# Shaping a nanobody against a ribosome-associated protein

The target is a ribosome-associated protein from the Terrabacteria group.

Target sequence: MTETNAPDAQPLPIRDESIRLGQALKLASLVDDGAMARDVVTDGLVTVNGAVETRRGAQLHDGDVVEFAGEAFVVQAEQA

Starting nanobody, numbered sequentially along the chain: QWQLVESGGGLVQAGGSLRLSCTASGFTFSDHANAWYRQTAGNEREWVAFILTSGSTYYAKSVKGRFTISRDNAKNTVYLQMNSLKPEDTAVYYCATMVLHDDGRTLSIYWGQGTPVTVSS

The two are predicted to dock like this:
Amino acid sequence: MTETNAPDAQPLPIRDESIRLGQALKLASLVDDGAMARDVVTDGLVTVNGAVETRRGAQLHDGDVVEFAGEAFVVQAEQA
Amino acid sequence: QWQLVESGGGLVQAGGSLRLSCTASGFTFSDHANAWYRQTAGNEREWVAFILTSGSTYYAKSVKGRFTISRDNAKNTVYLQMNSLKPEDTAVYYCATMVLHDDGRTLSIYWGQGTPVTVSS
């Protein structure tokens, strides 16, 4: 969890109903690659909806907010 | 009590180098992720470099290739070697230790006092 005010979350559109956390971090360009995604998530540096998430395979759905290193995105899933 | 003490900041000419140090007392650095952050006037703190529990290092795009984070476990000290410094690197640099609690849901960040770095053109 950062000690600053929550940053403005940028939309992250996805084609499916959900996306894995590690994939979302890469898609949002917050990490360089899968190894970085694993390392930063495992060490507790990433939050989902304000709580630390340590599993890079955690599923994100429409409206979920992810924060890392002062950057944030909100998942926008395709609606039926 | 747990403390982080930074040193090594100062005034340096563009193109020069500085090495920042951060020494921990009351806990062991290598058990946690460690970072350097920096803050320019009127802006939020931004990350600069991480050294994670795995030993892997990651850098902000603006410093990659110029800055190196390292850890000396025998001295309980984390370093930031800053080469090819530019005026835009002028900031207060903060050492941070990120402590993941046993619940796996809470991260506490311990900050140093900050060490000013000024890079003149």
């Amino acid at each position: 969890m950062t000690e600053t005010n929550a940053p403005d979350a940028q939309p992250l559109p996805i084609r499916d109903e959900s996306i894995r956390l590690g994939q979302a971090l890469k898609l949002a360009s917050l990490v360089d690659d899968g190894a970085m995604a694993r390392d930063v998530v495992t060490d507790g540096l990433v939050t989902v909806n304000g709580a630390v998430e340590t599993r890079r395979g955690a599923q994100l759905h429409d409206g979920d907010v992810v924060e890392f290193a002062g950057e944030a995105f909100v998942v926008q899933a395709e609606q039926a | 009590q747990w403390q982080l003490v930074e040193s090594g900041g100062g005034l340096v000419q563009a193109g020069g180098s500085l090495r920042l140090s951060c020494t921990a007392s009351g806990f062991t650095f290598s058990d946690h992720a460690n970072a350097w952050y920096r803050q320019t006037a009127g802006n939020e703190r931004e990350w600069v470099a991480f050294i994670l529990t795995s030993g892997s290092t990651y850098y902000a795009k603006s410093v990659k290739g110029r800055f190196t984070i390292s850890r000396d476990n025998a001295k309980n000290t984390v370093y930031l070697q800053m080469n090819s410094l530019k005026p835009e690197d002028t900031a207060v640099y903060y050492c941070a230790t990120m402590v993941l609690h046993d619940d796996g849901r809470t991260l506490s960040i311990y900050w140093g006092q900050g060490t000013p770095v000024t890079v003149s053109s």

All structures and binding changes here are computed predictions, not measurements.

## Candidate 1

Q: Do the CDR3 mutations T106S and L107R sacrifice predicted binding strength?

A: No, predicted strength improves, and this becomes the current lead. L107 rests against target G44 and L45, whereas R107 hydrogen-bonds to their backbone and lies against target L45 and V52. Binder L100 also gains contact with target T54, while position 106 only grazes target V52 either way. The new hydrogen bonds are a plausible cause, though the mutations arrive together.

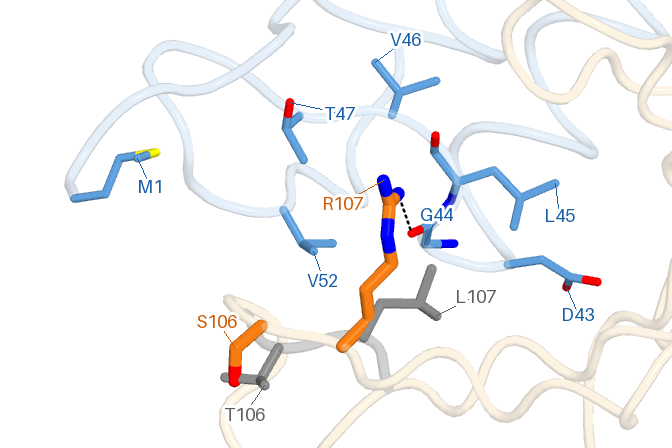
L107R and T106S near target G44, L45 and V52, with old side chains gray, new ones orange and target residues blue. Throughout, dashed lines are the polar contacts of just the one model drawn; only those that persist from model to model count as bonds in the text.

## Candidate 2

Q: What does M98V, in CDR3, mean for target engagement?

A: Engagement is predicted to strengthen, and V98 joins the current lead. Both side chains meet target L45, while binder R107 loses its packing against that leucine. A shorter, less flexible side chain may be cheaper to hold in place, but the contacts do not explain the gain.

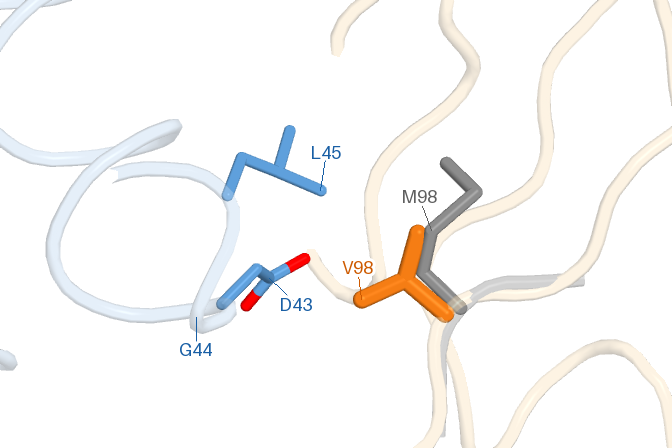
M98V beside target D43, G44 and L45.

## Candidate 3

Q: Do F50I in CDR2 and R107F in CDR3 undermine what the current lead does well?

A: Yes, predicted binding is far worse, and neither is kept. F50 spans target L45, F68 and A69, but isoleucine reaches only L45. F107 touches target T47 and V52, yet its ring cannot make arginine's hydrogen bonds. Packing around binder L52 and T53 also shifts. Either mutation could be responsible.

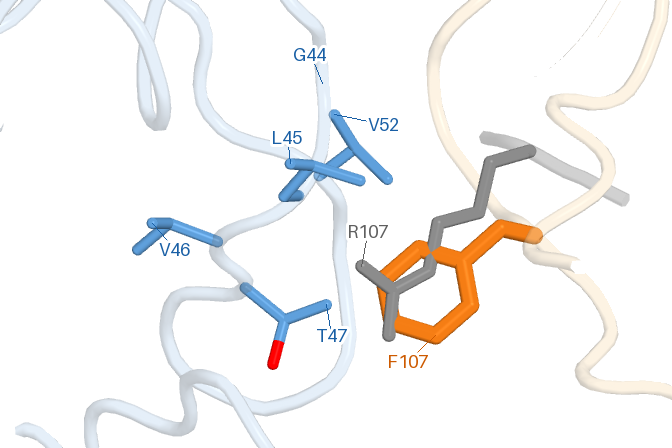
R107F with target G44, L45, T47 and V52.

## Candidate 4

Q: Does S54R, in CDR2, sacrifice modelled binding strength?

A: No, modelled strength is about the same, and the current lead keeps S54. Serine only brushes target D39. Arginine forms a salt bridge with it but also lies against the positively charged target R38, so attraction and repulsion may cancel.

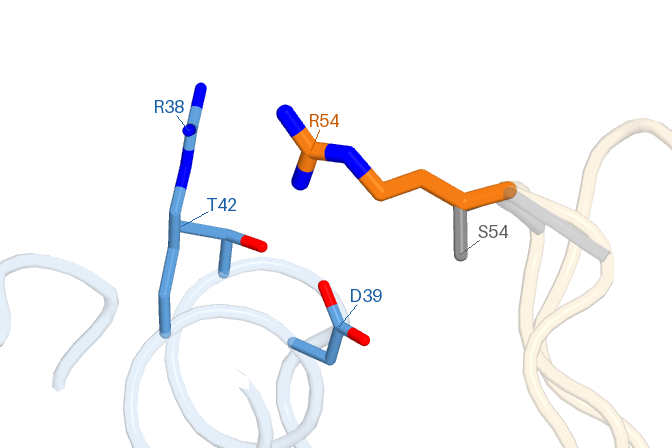
S54R with target R38, D39 and T42.

## Candidate 5

Q: How do L52E in CDR2 and S106A in CDR3 affect target engagement?

A: Weaker engagement is predicted, so both are dropped. L52 sits against target D39 and V40. Glutamate trades V40 for target D43, bringing like charges together. Position 106 still just skims target V52, making repulsion from this acidic helix the likelier explanation.

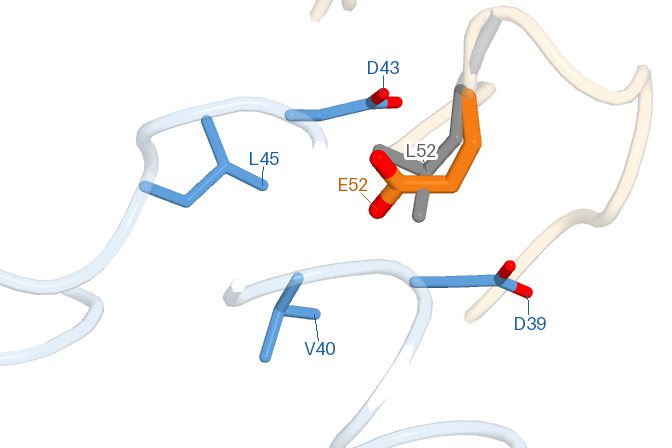
L52E with target D39, V40 and D43.

## Candidate 6

Q: Do L52F and R107L undermine the current lead?

A: Yes, computed binding falls sharply, and the lead stands. F52 keeps leucine's partners and adds target D43 and L45, while binder S54 and Y58 gain hydrogen bonds. However, L107 gives up the bonds to the target backbone, binder F50 loses target A69, and binder L100 loses target T54. The additions apparently cannot offset these losses.

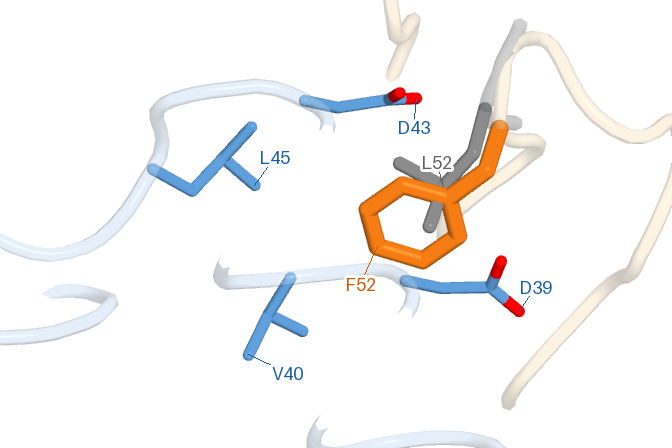
L52F with target D39, V40, D43 and L45.

## Candidate 7

Q: Do F29V in CDR1 and L52I in CDR2 cost any predicted binding strength?

A: No, predicted strength improves, and both enter the current lead. Position 29 has no steady target contact before or after. I52 stays against target D39 and exchanges V40 for D43, as glutamate did, but brings no negative charge. Binder S56 loses its hydrogen bond to target D39. Isoleucine may fit the helix better, although the contacts leave the cause unsettled and F29V could act indirectly.

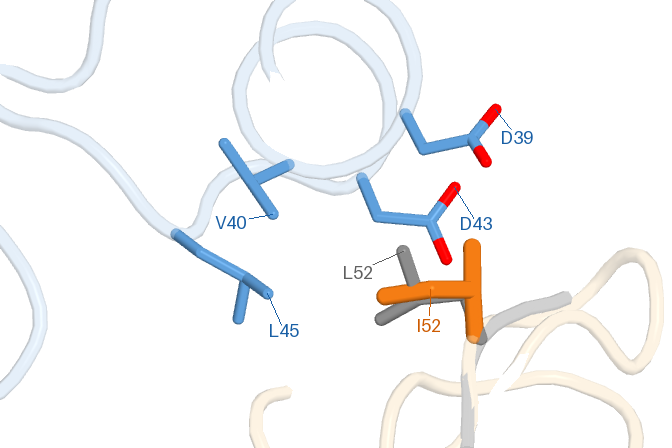
L52I with target D39, V40 and D43.

## Candidate 8

Q: What consequence do G104E and S106N, both in CDR3, have for engagement?

A: Essentially no change is predicted, and neither is adopted. Before and after, position 104 grazes target V52 and T54, and position 106 grazes V52. These side chains seem too peripheral to matter much.

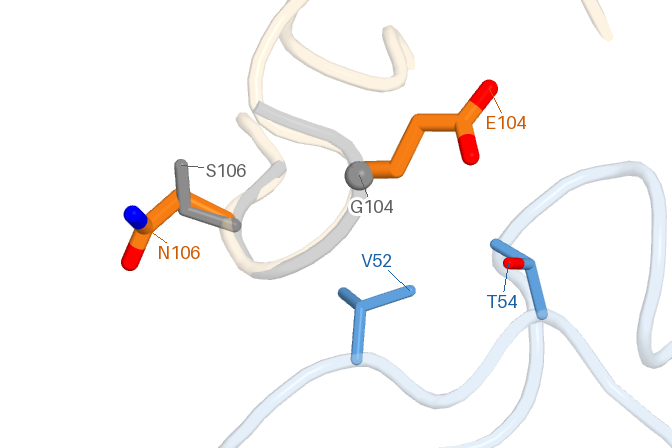
G104E and S106N near target V52 and T54.

## Candidate 9

Q: Do the CDR2 mutations T53Y and Y58F undermine the current lead's hold on the target?

A: Yes, the modelled hold is far weaker, and both are discarded. Y53 keeps the backbone hydrogen bond to target D43 but loses threonine's side-chain bond and packing there. F58 retains target M36 and gains V40, but lacks the hydroxyl that bonded to target D39. Both changes suggest that the aspartates favor well-placed hydroxyls.

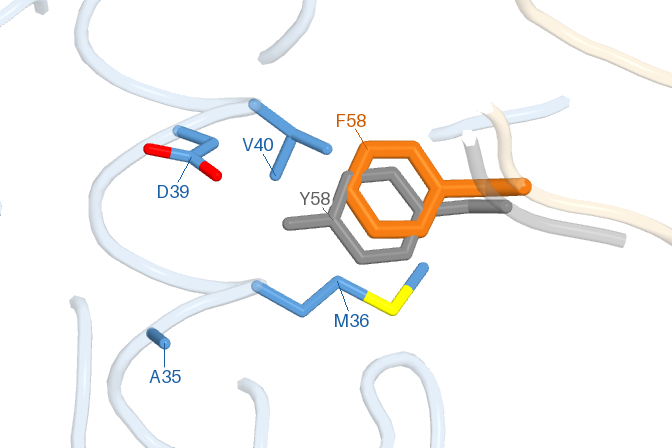
Y58F with target M36, D39 and V40.

## Candidate 10

Q: Does S106T, which restores the starting residue, sacrifice computed binding strength?

A: No, computed strength is preserved, and S106 stays. Either residue makes only glancing contact with target V52. Because this reversal stands alone, it points to L107R as the source of the first candidate's gain.

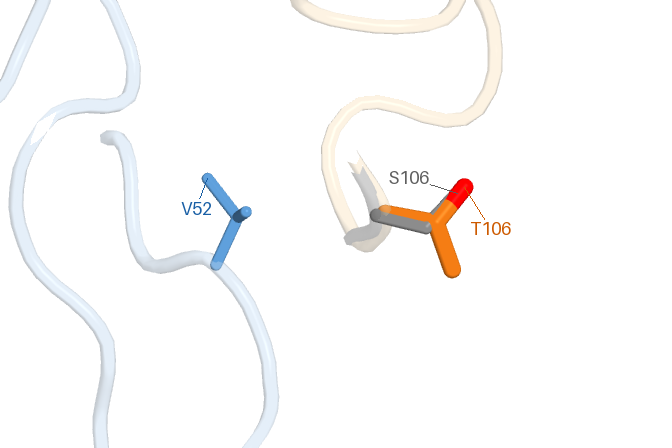
S106T beside target V52.

## Candidate 11

Q: What happens to engagement with Y58N in CDR2 and G104L in CDR3?

A: Much weaker engagement is expected, so the current lead is unchanged. N58 loses tyrosine's packing against target M36 and D39 and its hydrogen bond to D39, merely brushing target L30. Binder R107 also loses its bond to target L45. Position 104 remains peripheral, so removing the tyrosine is the likelier cause.

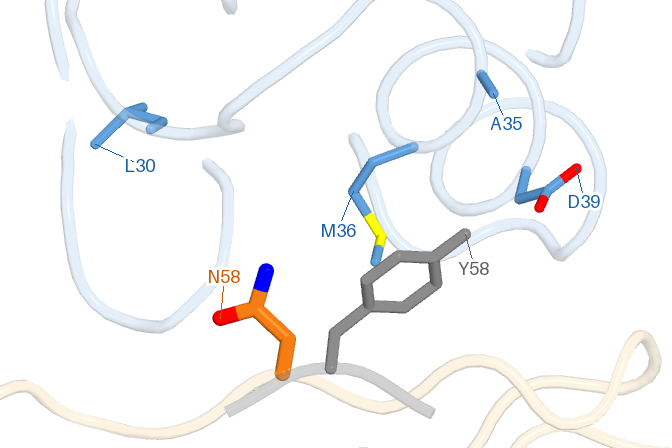
Y58N with target L30, M36 and D39.

## Candidate 12

Q: Do A33Y in CDR1 and I109R in CDR3 undermine what the current lead achieves?

A: Yes, predicted binding drops steeply, and neither is retained. I109 hardly reaches target E3, whereas R109 forms a salt bridge with target E67, as does binder R107. But A33 nestles against target D43 and L45, and tyrosine keeps only L45. Binder F50 also loses target L45, and binder T53 its packing against target D43. The bulky ring may disturb the centre of the interface more than the salt bridges can repay.

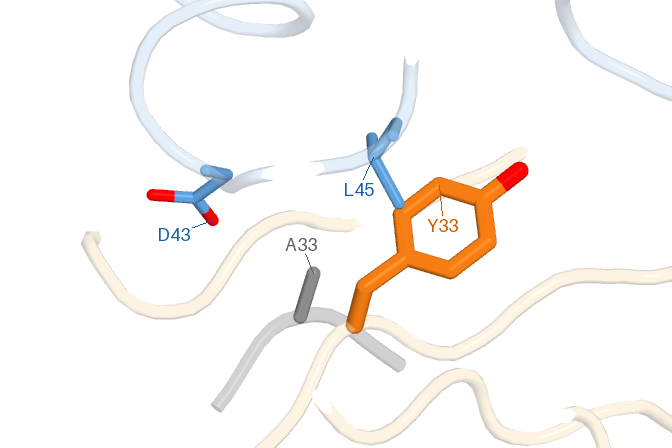
A33Y beside target D43 and L45.

## Candidate 13

Q: Do F50W in CDR2 and R105Y in CDR3 sacrifice predicted strength?

A: Yes, a great deal of predicted strength is lost, and the current lead stays. Though larger than phenylalanine, W50 keeps only target L45, losing F68 and A69. Position 105 bonds backbone to backbone with target V52 with either side chain. This suggests that aromatic character at position 50 is not enough without a matching shape.

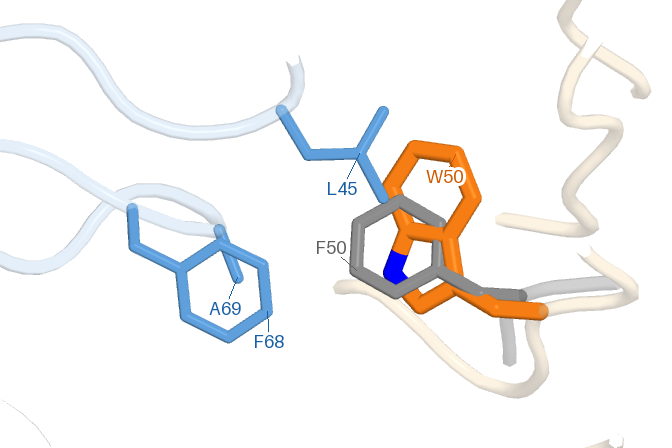
F50W with target L45, F68 and A69.

## Candidate 14

Q: How does engagement respond to F50N with R107Y?

A: It is predicted to be far weaker, and the pair is set aside. The nanobody cannot be placed reliably on the target, so there are no new contacts to interpret. Removing both F50's hydrophobic ring and R107's hydrogen-bonding group is a plausible cause.

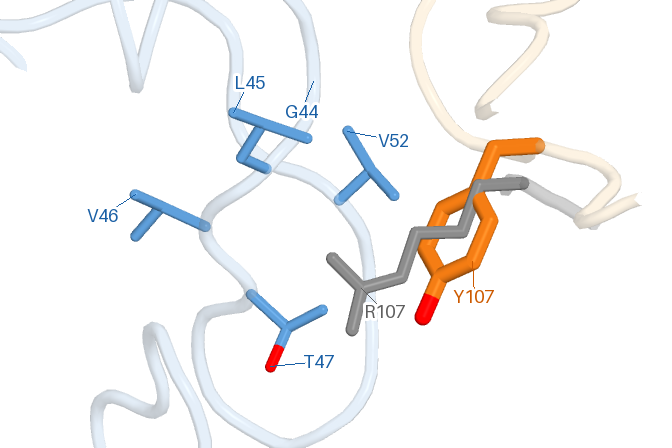
R107Y with target G44, L45 and V52.

## Candidate 15

Q: Do F50T and R107M undermine the current lead?

A: Yes, modelled binding is weaker, and neither carries forward. T50 scarcely reaches target L45 and loses F68 and A69. M107 keeps target V52 but not the hydrogen bonds to the target backbone. Binder Y37 now meets target A69 and binder L100 meets target G44, which may cushion the loss.

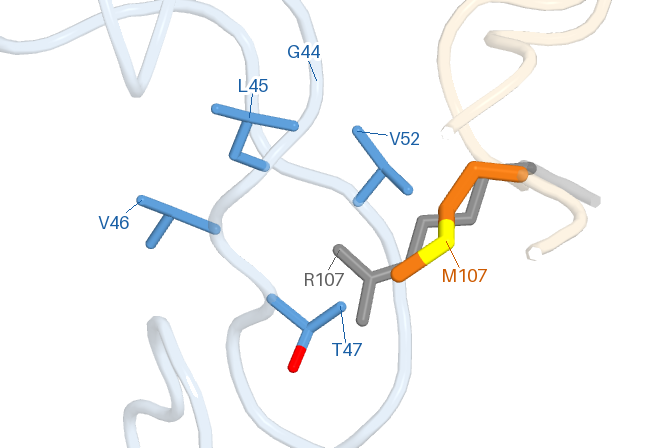
R107M with target G44, L45 and V52.

## Candidate 16

Q: Do T53A and R107K sacrifice expected binding strength?

A: Yes, expected strength falls greatly, and the current lead is retained. A53 keeps only its backbone hydrogen bond to target D43. K107 remains positive and touches target V52, but does not bond to the backbone of target G44 and L45. Binder F50 also loses target A69. Charge alone seems not to replace arginine's branched hydrogen-bond donor, though T53A may account for much of the drop.

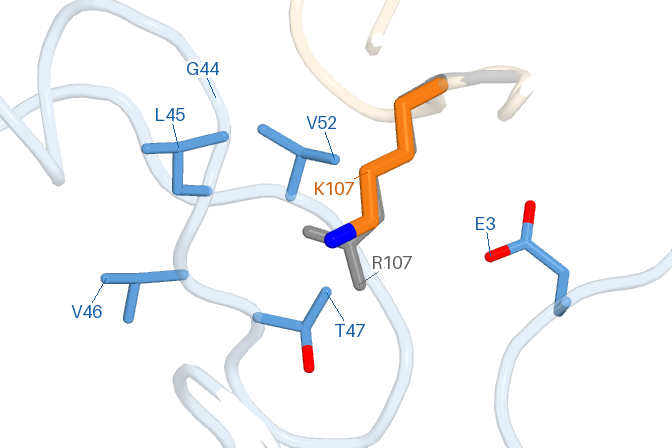
R107K with target G44, L45 and V52.

## The final design

The best design is candidate 7, which carries F29V, L52I, M98V, T106S and L107R. It is predicted to bind far better than the start, and its interface is modelled with confidence.

Final sequence: QWQLVESGGGLVQAGGSLRLSCTASGFTVSDHANAWYRQTAGNEREWVAFIITSGSTYYAKSVKGRFTISRDNAKNTVYLQMNSLKPEDTAVYYCATVVLHDDGRSRSIYWGQGTPVTVSS

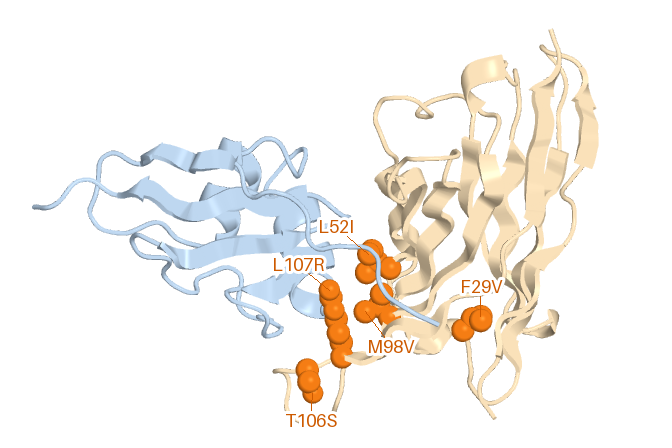
The whole final complex, with the target pale blue, the binder pale orange and side chains that differ from the start as orange spheres.

## What this target wants from a binder

Most mutations come in pairs, so these preferences are largely inferred. Along the target's acidic helix, the predictions favor hydroxyl donors: binder T53 for target D43, and binder Y58 for target D39, with its ring against target M36. They also favor an uncharged, branched side chain at binder position 52.

Around target L45, they favor a close hydrophobic fit from the binder's small A33, compact V98 and F50, whose ring extends to target F68 and A69. In CDR3, they favor R107 for its hydrogen bonds to the backbone of target G44 and L45. Binder L100 and the backbone of R105 meet target V52, while framework W47 touches target A69 and framework K64 forms a salt bridge with target D32.

Binder position 106 appears tolerant, and S54R and G104E bring no evident benefit. The predictions argue against negative charge at binder position 52, bulk at 33, and replacing F50, T53, Y58 or R107, even with close chemical relatives.